How single changes shift a helical minibinder's predicted grip on a response regulator

The surface covered here is mostly one face of a single helix near the start of the target, plus a little of the loops beside it. The target is a response regulator receiver protein from Desulfovibrionaceae, a member of a family of bacterial signalling domains switched by phosphorylation. The binder is an 89-residue helical minibinder. Each structure and each shift in binding below was computed, not measured.

Target sequence: MTSARVMIVEDEAITAMATGAMLKRLGHVVAASVSTGEAALEAFFRHAPDLVLMDIRLDGDMDGIETACRMRRESNVPVVFVTAYVDERTRRLAAEAGPLAFVAKPLDEYDLDALLGQLPEIQAR
Starting design: MELREFLEELAEKNPKARPKLEQIIMVLDEIYEEKAPLEEGKMSSEEREELVEEFEMVMESLQKVMKENGEDRPEDRERIEERFREFMQ

Here is the predicted structure of the unmutated complex.
């Protein structure tokens, strides 16, 4: 796997920065790091990432599930939900967005590397 | 380096705070790695502002953790702020 361009959607700043640091250490690129669903949609179409790491719970009116659904209407981009704890109803709704995976917080470097290894081959750029 | 050692000791004393403190340490390490190439006298004002903003976010998170765990002492805060000032010079 060559370098992937990864978008981070996370409303807690230190968590987003730590995830970005792990990506860089693994040889990948942070294509965008945003904190709301609305900003995520704008950045998604601008940057065309290879993978989206999506927190289910986001500040604002649009949660991560709705954000992922909107992205996937327009793209087959892989989305991974990163979550602390959600009830079963929320997991069922999130599953309908067709995510690549669910990953528990805190996201560690081993989990992130494994997820990136699941991606199809990506053009370098 | 002395700041990183302080944070490691804080994490040892406060197991519940360790996951967040480890994230903070990781972010600080990244910030220091970003600064090392720029210290060759090539840091633009924009790059400096970005580093200041990143460090301010780290400081806010650390202060919250320290307060939540009863470690919010004035002398510790002054040490951290002094290390940041040294970093930015």
């Amino acid at each position: 796997m060559t370098s992937a361009r990864v978008m981070i959607v996370e409303d807690e700043a230190i968590t987003a920065m730590a995830t970005g640091a792990m990506l860089k250490r693994l040889g990948h690129v942070v294509a965008a790091s945003v904190s709301t669903g609305e900003a995520a949609l704008e950045a998604f179409f601008r940057h065309a990432p290879d993978l989206v790491l999506m927190d289910i719970r986001l500040d604002g009116d649009m949660d991560g599930i709705e954000t992922a659904c909107r992205m996937r209407r327009e793209s087959n981009v892989p989305v991974v939900f990163v979550t602390a704890y959600v009830d079963e109803r929320t997991r069922r709704l999130a599953a309908e967005a067709g995510p690549l995976a669910f990953v528990a917080k805190p996201l560690d470097e081993y989990d992130l590397d494994a997820l990136l290894g699941q991606l199809p081959e990506i053009q370098a750029r | 380096m002395e700041l990183r050692e302080f944070l490691e000791e804080l994490a040892e004393k406060n197991p519940k705070a360790r996951p967040k403190l480890e994230q903070i340490i990781m972010v600080l390490d990244e910030i220091y790695e970003e600064k090392a190439p720029l210290e060759e006298g090539k840091m633009s004002s924009e790059e400096r502002e970005e580093l200041v903003e990143e460090f301010e976010m780290v400081m806010e998170s650390l202060q919250k953790v320290m307060k939540e765990n009863g470690e919010d002492r004035p002398e510790d805060r002054e040490r951290i702020e002094e290390r940041f000032r040294e970093f930015m010079q």

On the target, the helix offers A13, I14, M17, A18, A21 and M22 as a greasy strip, with T15, K24 and R25 as polar or charged neighbours. E12 and P106 sit in loops. The binder covers this with helices 2 and 3. In the starting design, binder K20 paired with target E12 and hydrogen-bonded to T15, while E30 and E34 paired with K24. Binder Q23, M26 and V27 lay along the middle, and E54, V58 and S61 came in from helix 3. "The parent" below always means the best design so far.

1. The first design made one change to the starting design, E54D. E54 is on binder helix 3, where it rested against target M17. Predicted affinity held steady, so the starting design stayed the parent. D54 still touched M17, and K20, I24 and V27 all picked up contact with I14. The likely reason for the small effect is that the acid was kept and only shortened.

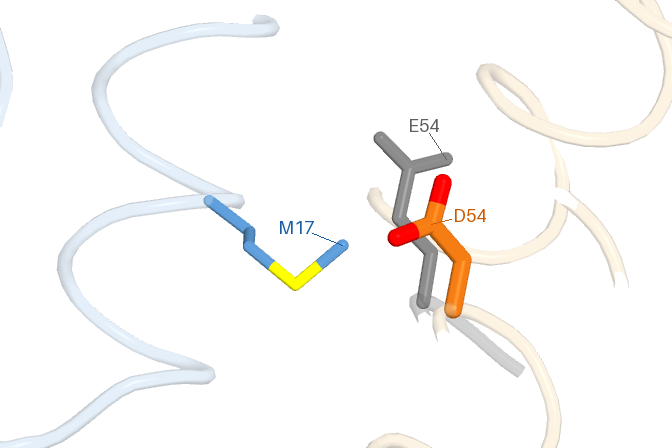
Close-up of E54D beside target residue M17, with the old side chain in gray, the new one in orange and the target in blue. Throughout, dashed lines are the polar contacts of just the one model drawn; some don't hold up in repeat predictions, and the text doesn't count them.

2. The next design changed M57I, also on helix 3. M57 had made only marginal contact with target A13, I14 and M17. The modelled interface improved, and this design became the parent. I57 now sat firmly against all three residues, while Q23 gained a hydrogen bond to T15, and I24 and V27 gained contact with I14. A compact, branched nonpolar side chain probably suits this greasy patch better than a long, flexible one.

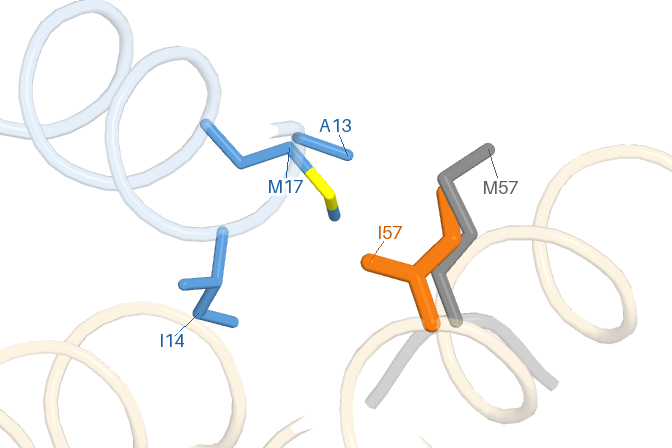
Close-up of M57I with target residues A13, I14 and M17.

3. Two helix 2 changes came together here, M26I and E30D. M26 had covered target A18, A21, M22 and R25, while E30 touched A21 and paired with K24. Predicted affinity rose, and the pair was carried forward. I26 kept only A18 and M22, and D30 kept both of E30's contacts. Fewer contacts don't explain a gain, and the two changes can't be separated.

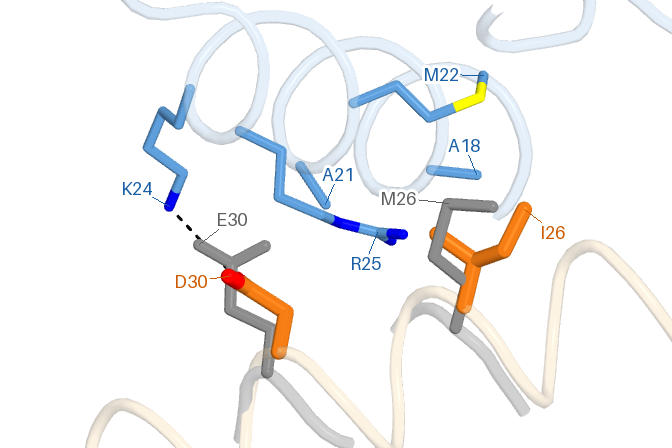
Close-up of M26I and E30D with target residues A18, A21, M22, K24 and R25.

4. This design combined Q23R and D30Y. In the parent, Q23 hydrogen-bonded to target T15 and lay against T15 and A18, while D30 touched A21 and paired with K24. The modelled interface deteriorated, and the parent stayed. R23 kept Q23's contacts and added a salt bridge to E12, but Y30 touched K24 without pairing with it. Losing a negative charge opposite K24 may have contributed, though neither change was tested alone.

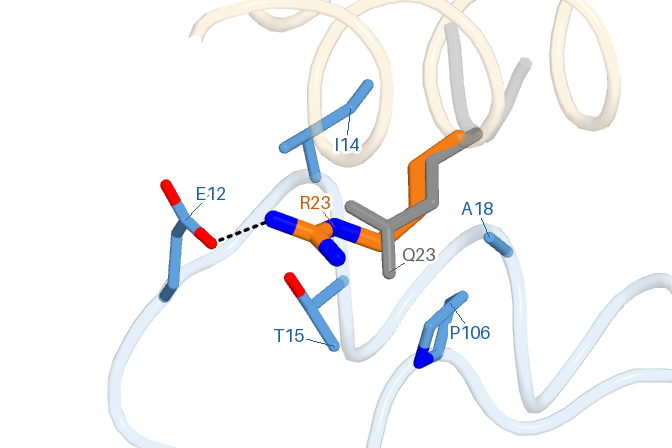
Close-up of Q23R with target residues E12, I14, T15, A18 and P106.

5. Four changes went in at once: Q23F, I26M, E54F and I57V. The old residues spanned much of the site, with Q23 on T15 and A18, I26 on A18 and M22, E54 on M17, and I57 on A13, I14 and M17. Predicted affinity fell sharply, and the parent was kept. The model no longer placed the binder reliably, so there were no new contacts to read. Two bulky aromatics may have been too much for this surface, but no single change can be blamed.

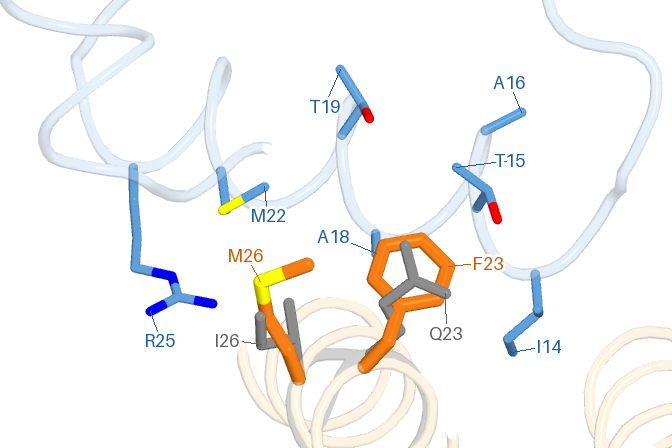
Close-up of Q23F and I26M laid onto the earlier design's pose, with target residues I14, T15, A16, A18, T19, M22 and R25.

6. K20R was tried alone. K20, on helix 2, paired with target E12, touched I14 and hydrogen-bonded to T15. There was no clear shift in predicted affinity, and the parent was unchanged. R20 held on to E12 and I14 but lost the bond to T15. Keeping the positive charge facing E12 is probably what made the swap tolerable.

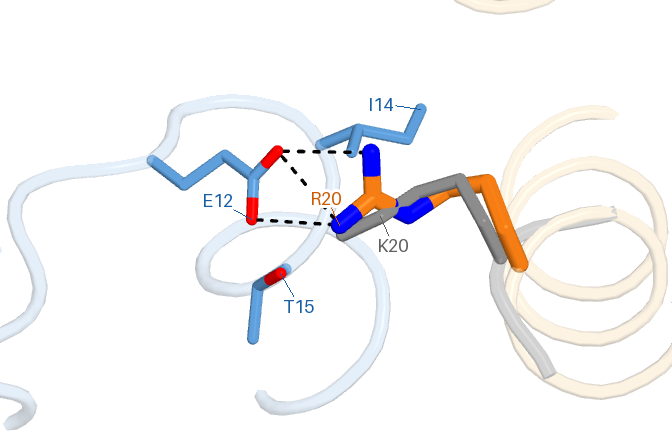
Close-up of K20R with target residues E12, I14 and T15.

7. V27E put an acid in the middle of helix 2, where V27 had nestled against target I14, M17 and A18. The modelled interface deteriorated badly, and the parent stayed. No dependable placement came out of the model, so the new contacts are unknown. A charged side chain facing three nonpolar residues is a plausible cause.

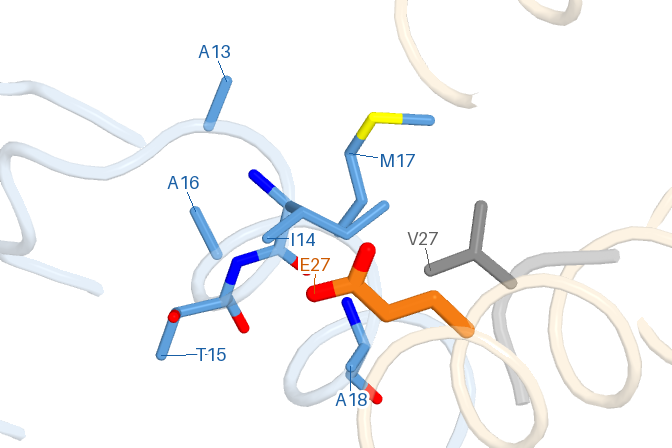
Close-up of V27E laid onto the earlier design's pose, with target residues A13, I14, T15, A16, M17 and A18.

8. This design paired I26Y with E54M. I26 had rested on target A18 and M22, and E54 on M17. Predicted affinity fell, and neither change was kept. Y26 reached A21, M22, R25 and E109, even hydrogen-bonding to E109, but let go of A18, while M54 still touched M17. The larger ring may fit poorly over the small alanine, although the two changes weren't separated.

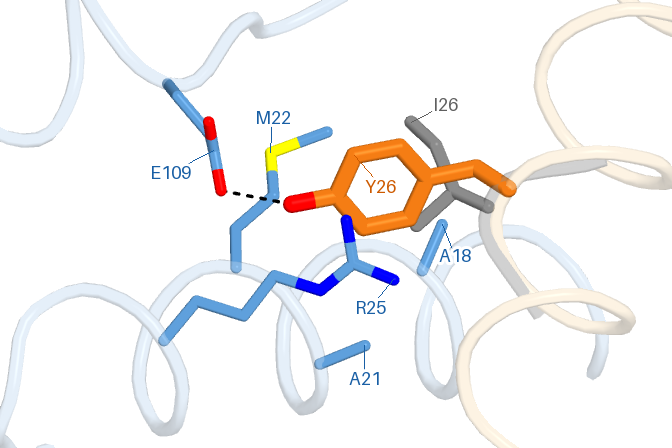
Close-up of I26Y with target residues A18, A21, M22, R25 and E109.

9. V27W returned to the position facing target I14, M17 and A18, this time with a large aromatic in place of valine. Predicted affinity dropped steeply, and the parent stood. Again the model gave no trustworthy placement. Tryptophan is nonpolar enough for this strip, so its size is the likelier problem.

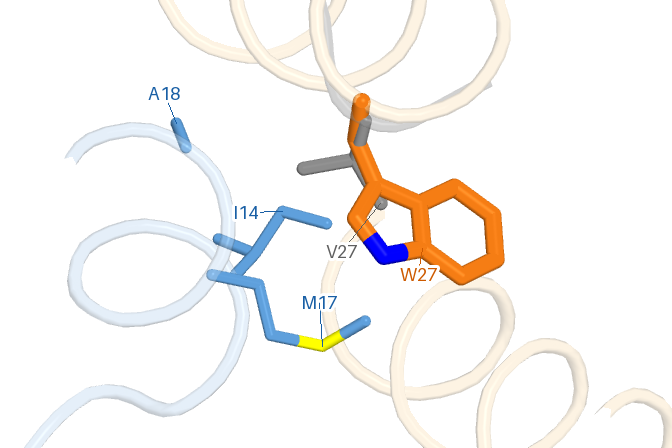
Close-up of V27W laid onto the earlier design's pose, with target residues I14, M17 and A18.

10. S61F changed a small helix 3 residue that touched target I14. The modelled interface became worse, and the change was dropped. F61 did meet both E12 and I14, but K20 lost its salt bridge to E12 and its contact with I14, and I24 lost I14 as well. The bulky ring probably crowded out its neighbours.

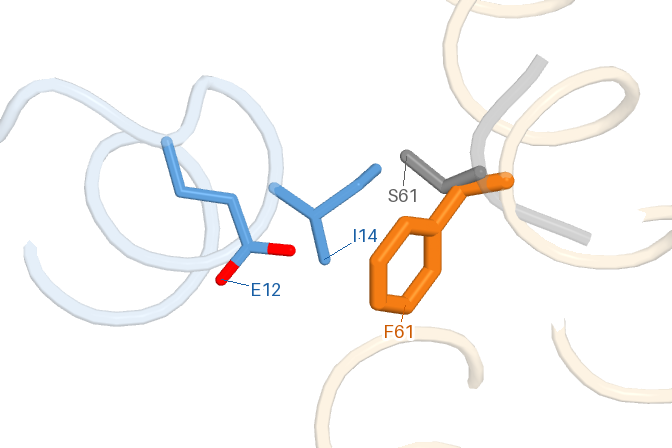
Close-up of S61F with target residues E12 and I14.

11. Four changes away from the interface were combined: L7I on helix 1, E53R and K64R on helix 3, and R79M on helix 4. None of the old residues had a lasting contact with the target. The modelled interface improved, and all four were carried into a new parent. The new residues didn't touch the target either, so the contacts don't explain the gain or show which change mattered.

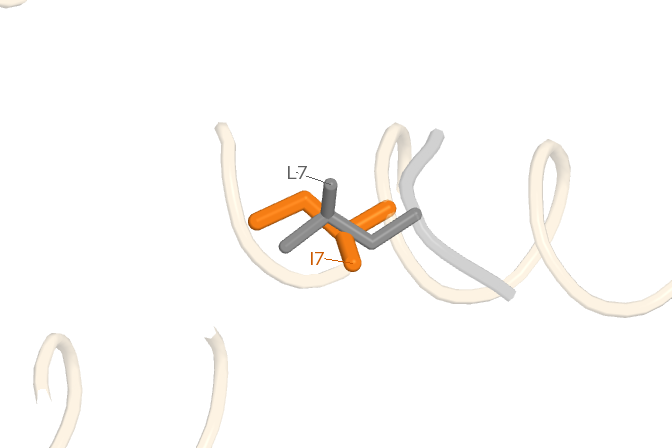
Close-up of L7I, with no target residue close enough to be drawn.

12. K20E, I24R, D30V and E54D were made together. K20 paired with target E12, I24 touched I14, D30 paired with K24 and touched A21, and E54 rested on M17. Predicted affinity fell by a wide margin, and the parent stayed. E20 touched nothing, V30 kept only A21, and R24 and D54 kept their contacts. Q23 lost T15, and I26 lost A18. Placing an acid near E12 and removing one near K24 both work against the charges there, but their shares can't be told apart.

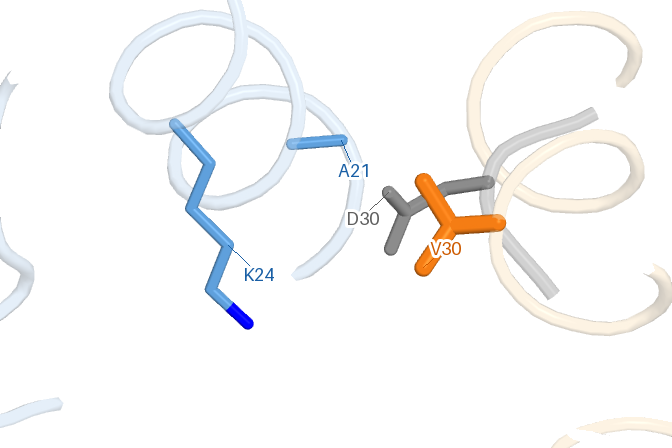
Close-up of D30V with target residues A21 and K24.

13. This design carried Q23H, I24L, D30M and I57W. In the parent, Q23 held target T15 and A18, I24 met I14, D30 paired with K24 and touched A21, and I57 covered A13 and M17. The modelled interface collapsed, and nothing was kept. With no reliable placement, the new contacts can't be described. Losing the acid at 30 and adding bulk at 57 are both suspects, but neither was isolated.

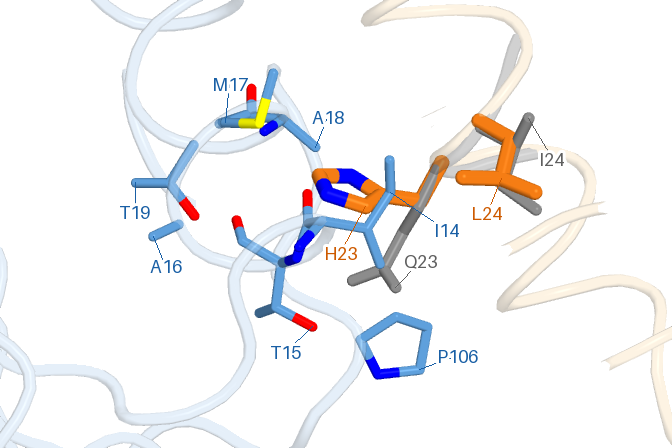
Close-up of Q23H and I24L laid onto the earlier design's pose, with target residues I14, T15, A16, M17, A18, T19 and P106.

14. I26W tested a large aromatic alone at the position resting on target A18 and M22. Predicted affinity fell heavily, and the parent remained. W26 actually touched more, namely A18, A21, M22 and R25, and D30 and E33 gained salt bridges to R25. However, K20 and I24 lost I14, and D30 lost A21. The side chain's size probably disturbed the contacts around it.

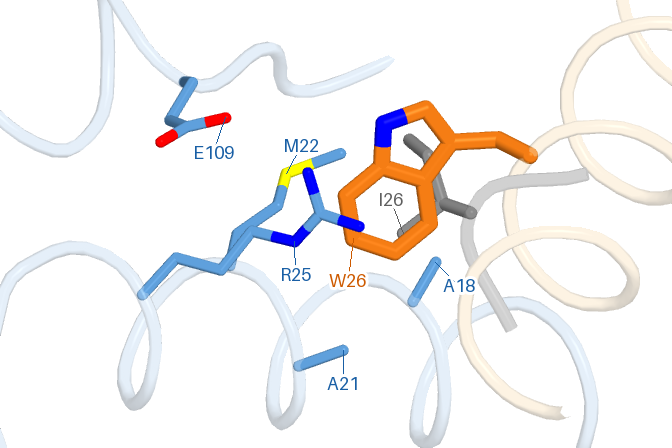
Close-up of I26W with target residues A18, A21, M22, R25 and E109.

15. I24V trimmed a helix 2 residue that sat against target I14. Predicted affinity was essentially unchanged, so the parent stayed. V24 still met I14, and I57 regained contact with it. The two side chains are both branched and nonpolar, which probably explains the tie.

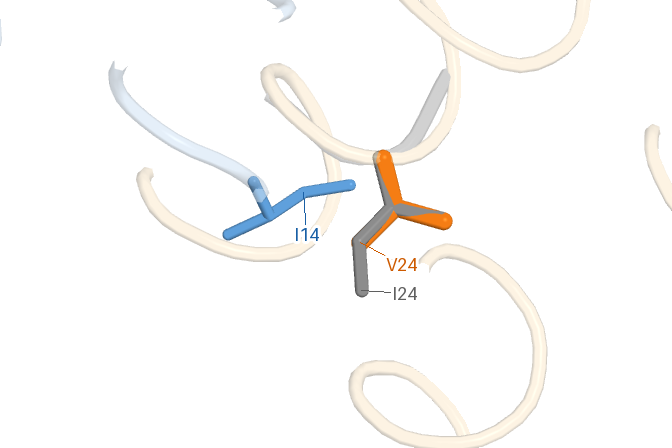
Close-up of I24V with target residue I14.

16. E75R reversed a charge on helix 4, where E75 had no steady contact with the target. The modelled interface neither gained nor lost noticeably, and the parent was retained. R75 made no steady contact either, which fits a position away from the interface.

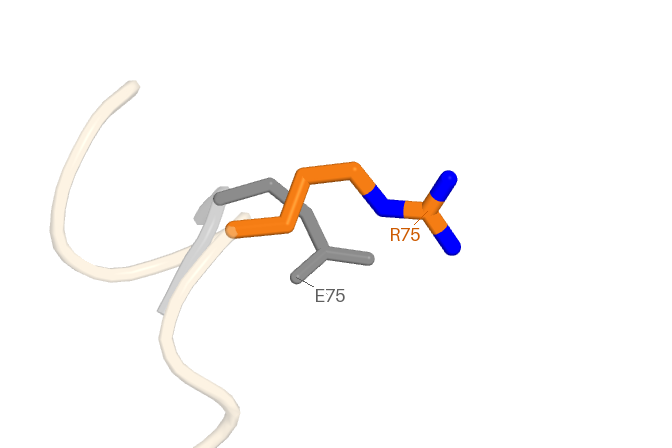
Close-up of E75R, with no target residue close enough to be drawn.

17. E33D and E34T were changed together on helix 2. E33 had no steady target contact, while E34 paired with K24. Predicted affinity came out level, and the parent was kept. Neither D33 nor T34 made a steady contact. D30 also pairs with K24, which may be why losing E34's charge cost so little.

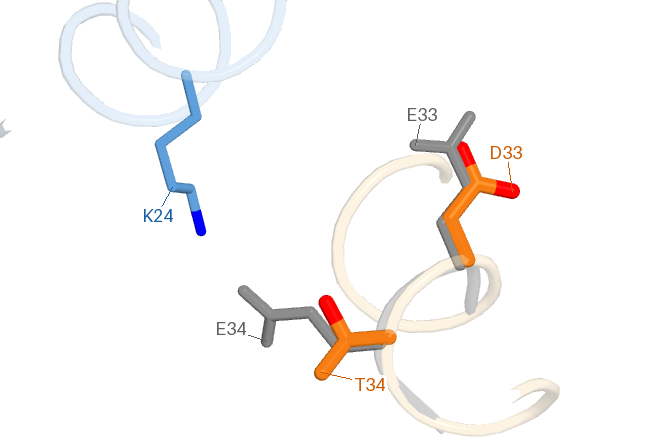
Close-up of E34T and E33D with target residue K24.

The best design overall was therefore the eleventh, which carries M57I, M26I, E30D, L7I, E53R, K64R and R79M. Its predicted affinity was far above the starting design's.

Final design: MELREFIEELAEKNPKARPKLEQIIIVLDDIYEEKAPLEEGKMSSEEREELVREFEIVMESLQRVMKENGEDRPEDREMIEERFREFMQ

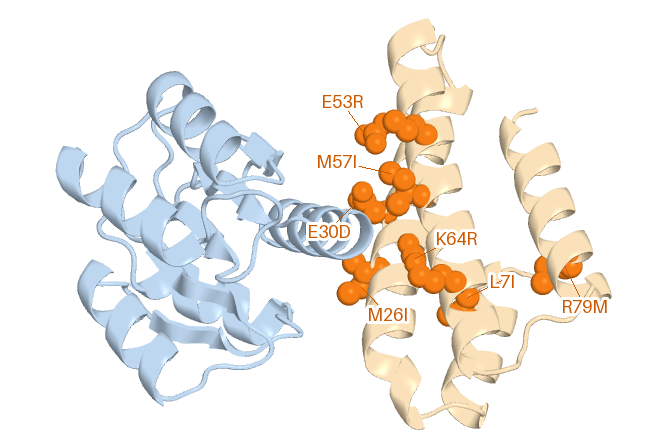
The whole final complex, with the target in pale blue, the binder in pale orange and the side chains that differ from the start as orange spheres.

So what does this target want? The predictions favor a compact, nonpolar ridge along its first helix. Binder position 27 is the clearest case: valine suits I14, M17 and A18, while an acid and a tryptophan each failed alone. At 57, isoleucine beat methionine. At 24, isoleucine and valine were equivalent. At 26, isoleucine arrived in a successful pair, and tryptophan alone was strongly disfavored. Position 61 should stay small, since phenylalanine there came at its neighbours' expense.

Around that ridge, charge should complement the target. Position 20 wants a positive side chain facing E12, and lysine or arginine will do. Position 30 looks best with an acid facing K24. Every design that removed it did worse, though always alongside other changes. The acid at 34 seems dispensable while D30 is present, and at 54 aspartate served as well as glutamate. Glutamine at 23 is the safe choice, but its replacements were never tested alone.

The things to avoid are large aromatics at 26, 27 and 61, and a negative charge at 27. More contacts did not reliably mean a better prediction, and changes far from the interface can matter for reasons the contacts don't show.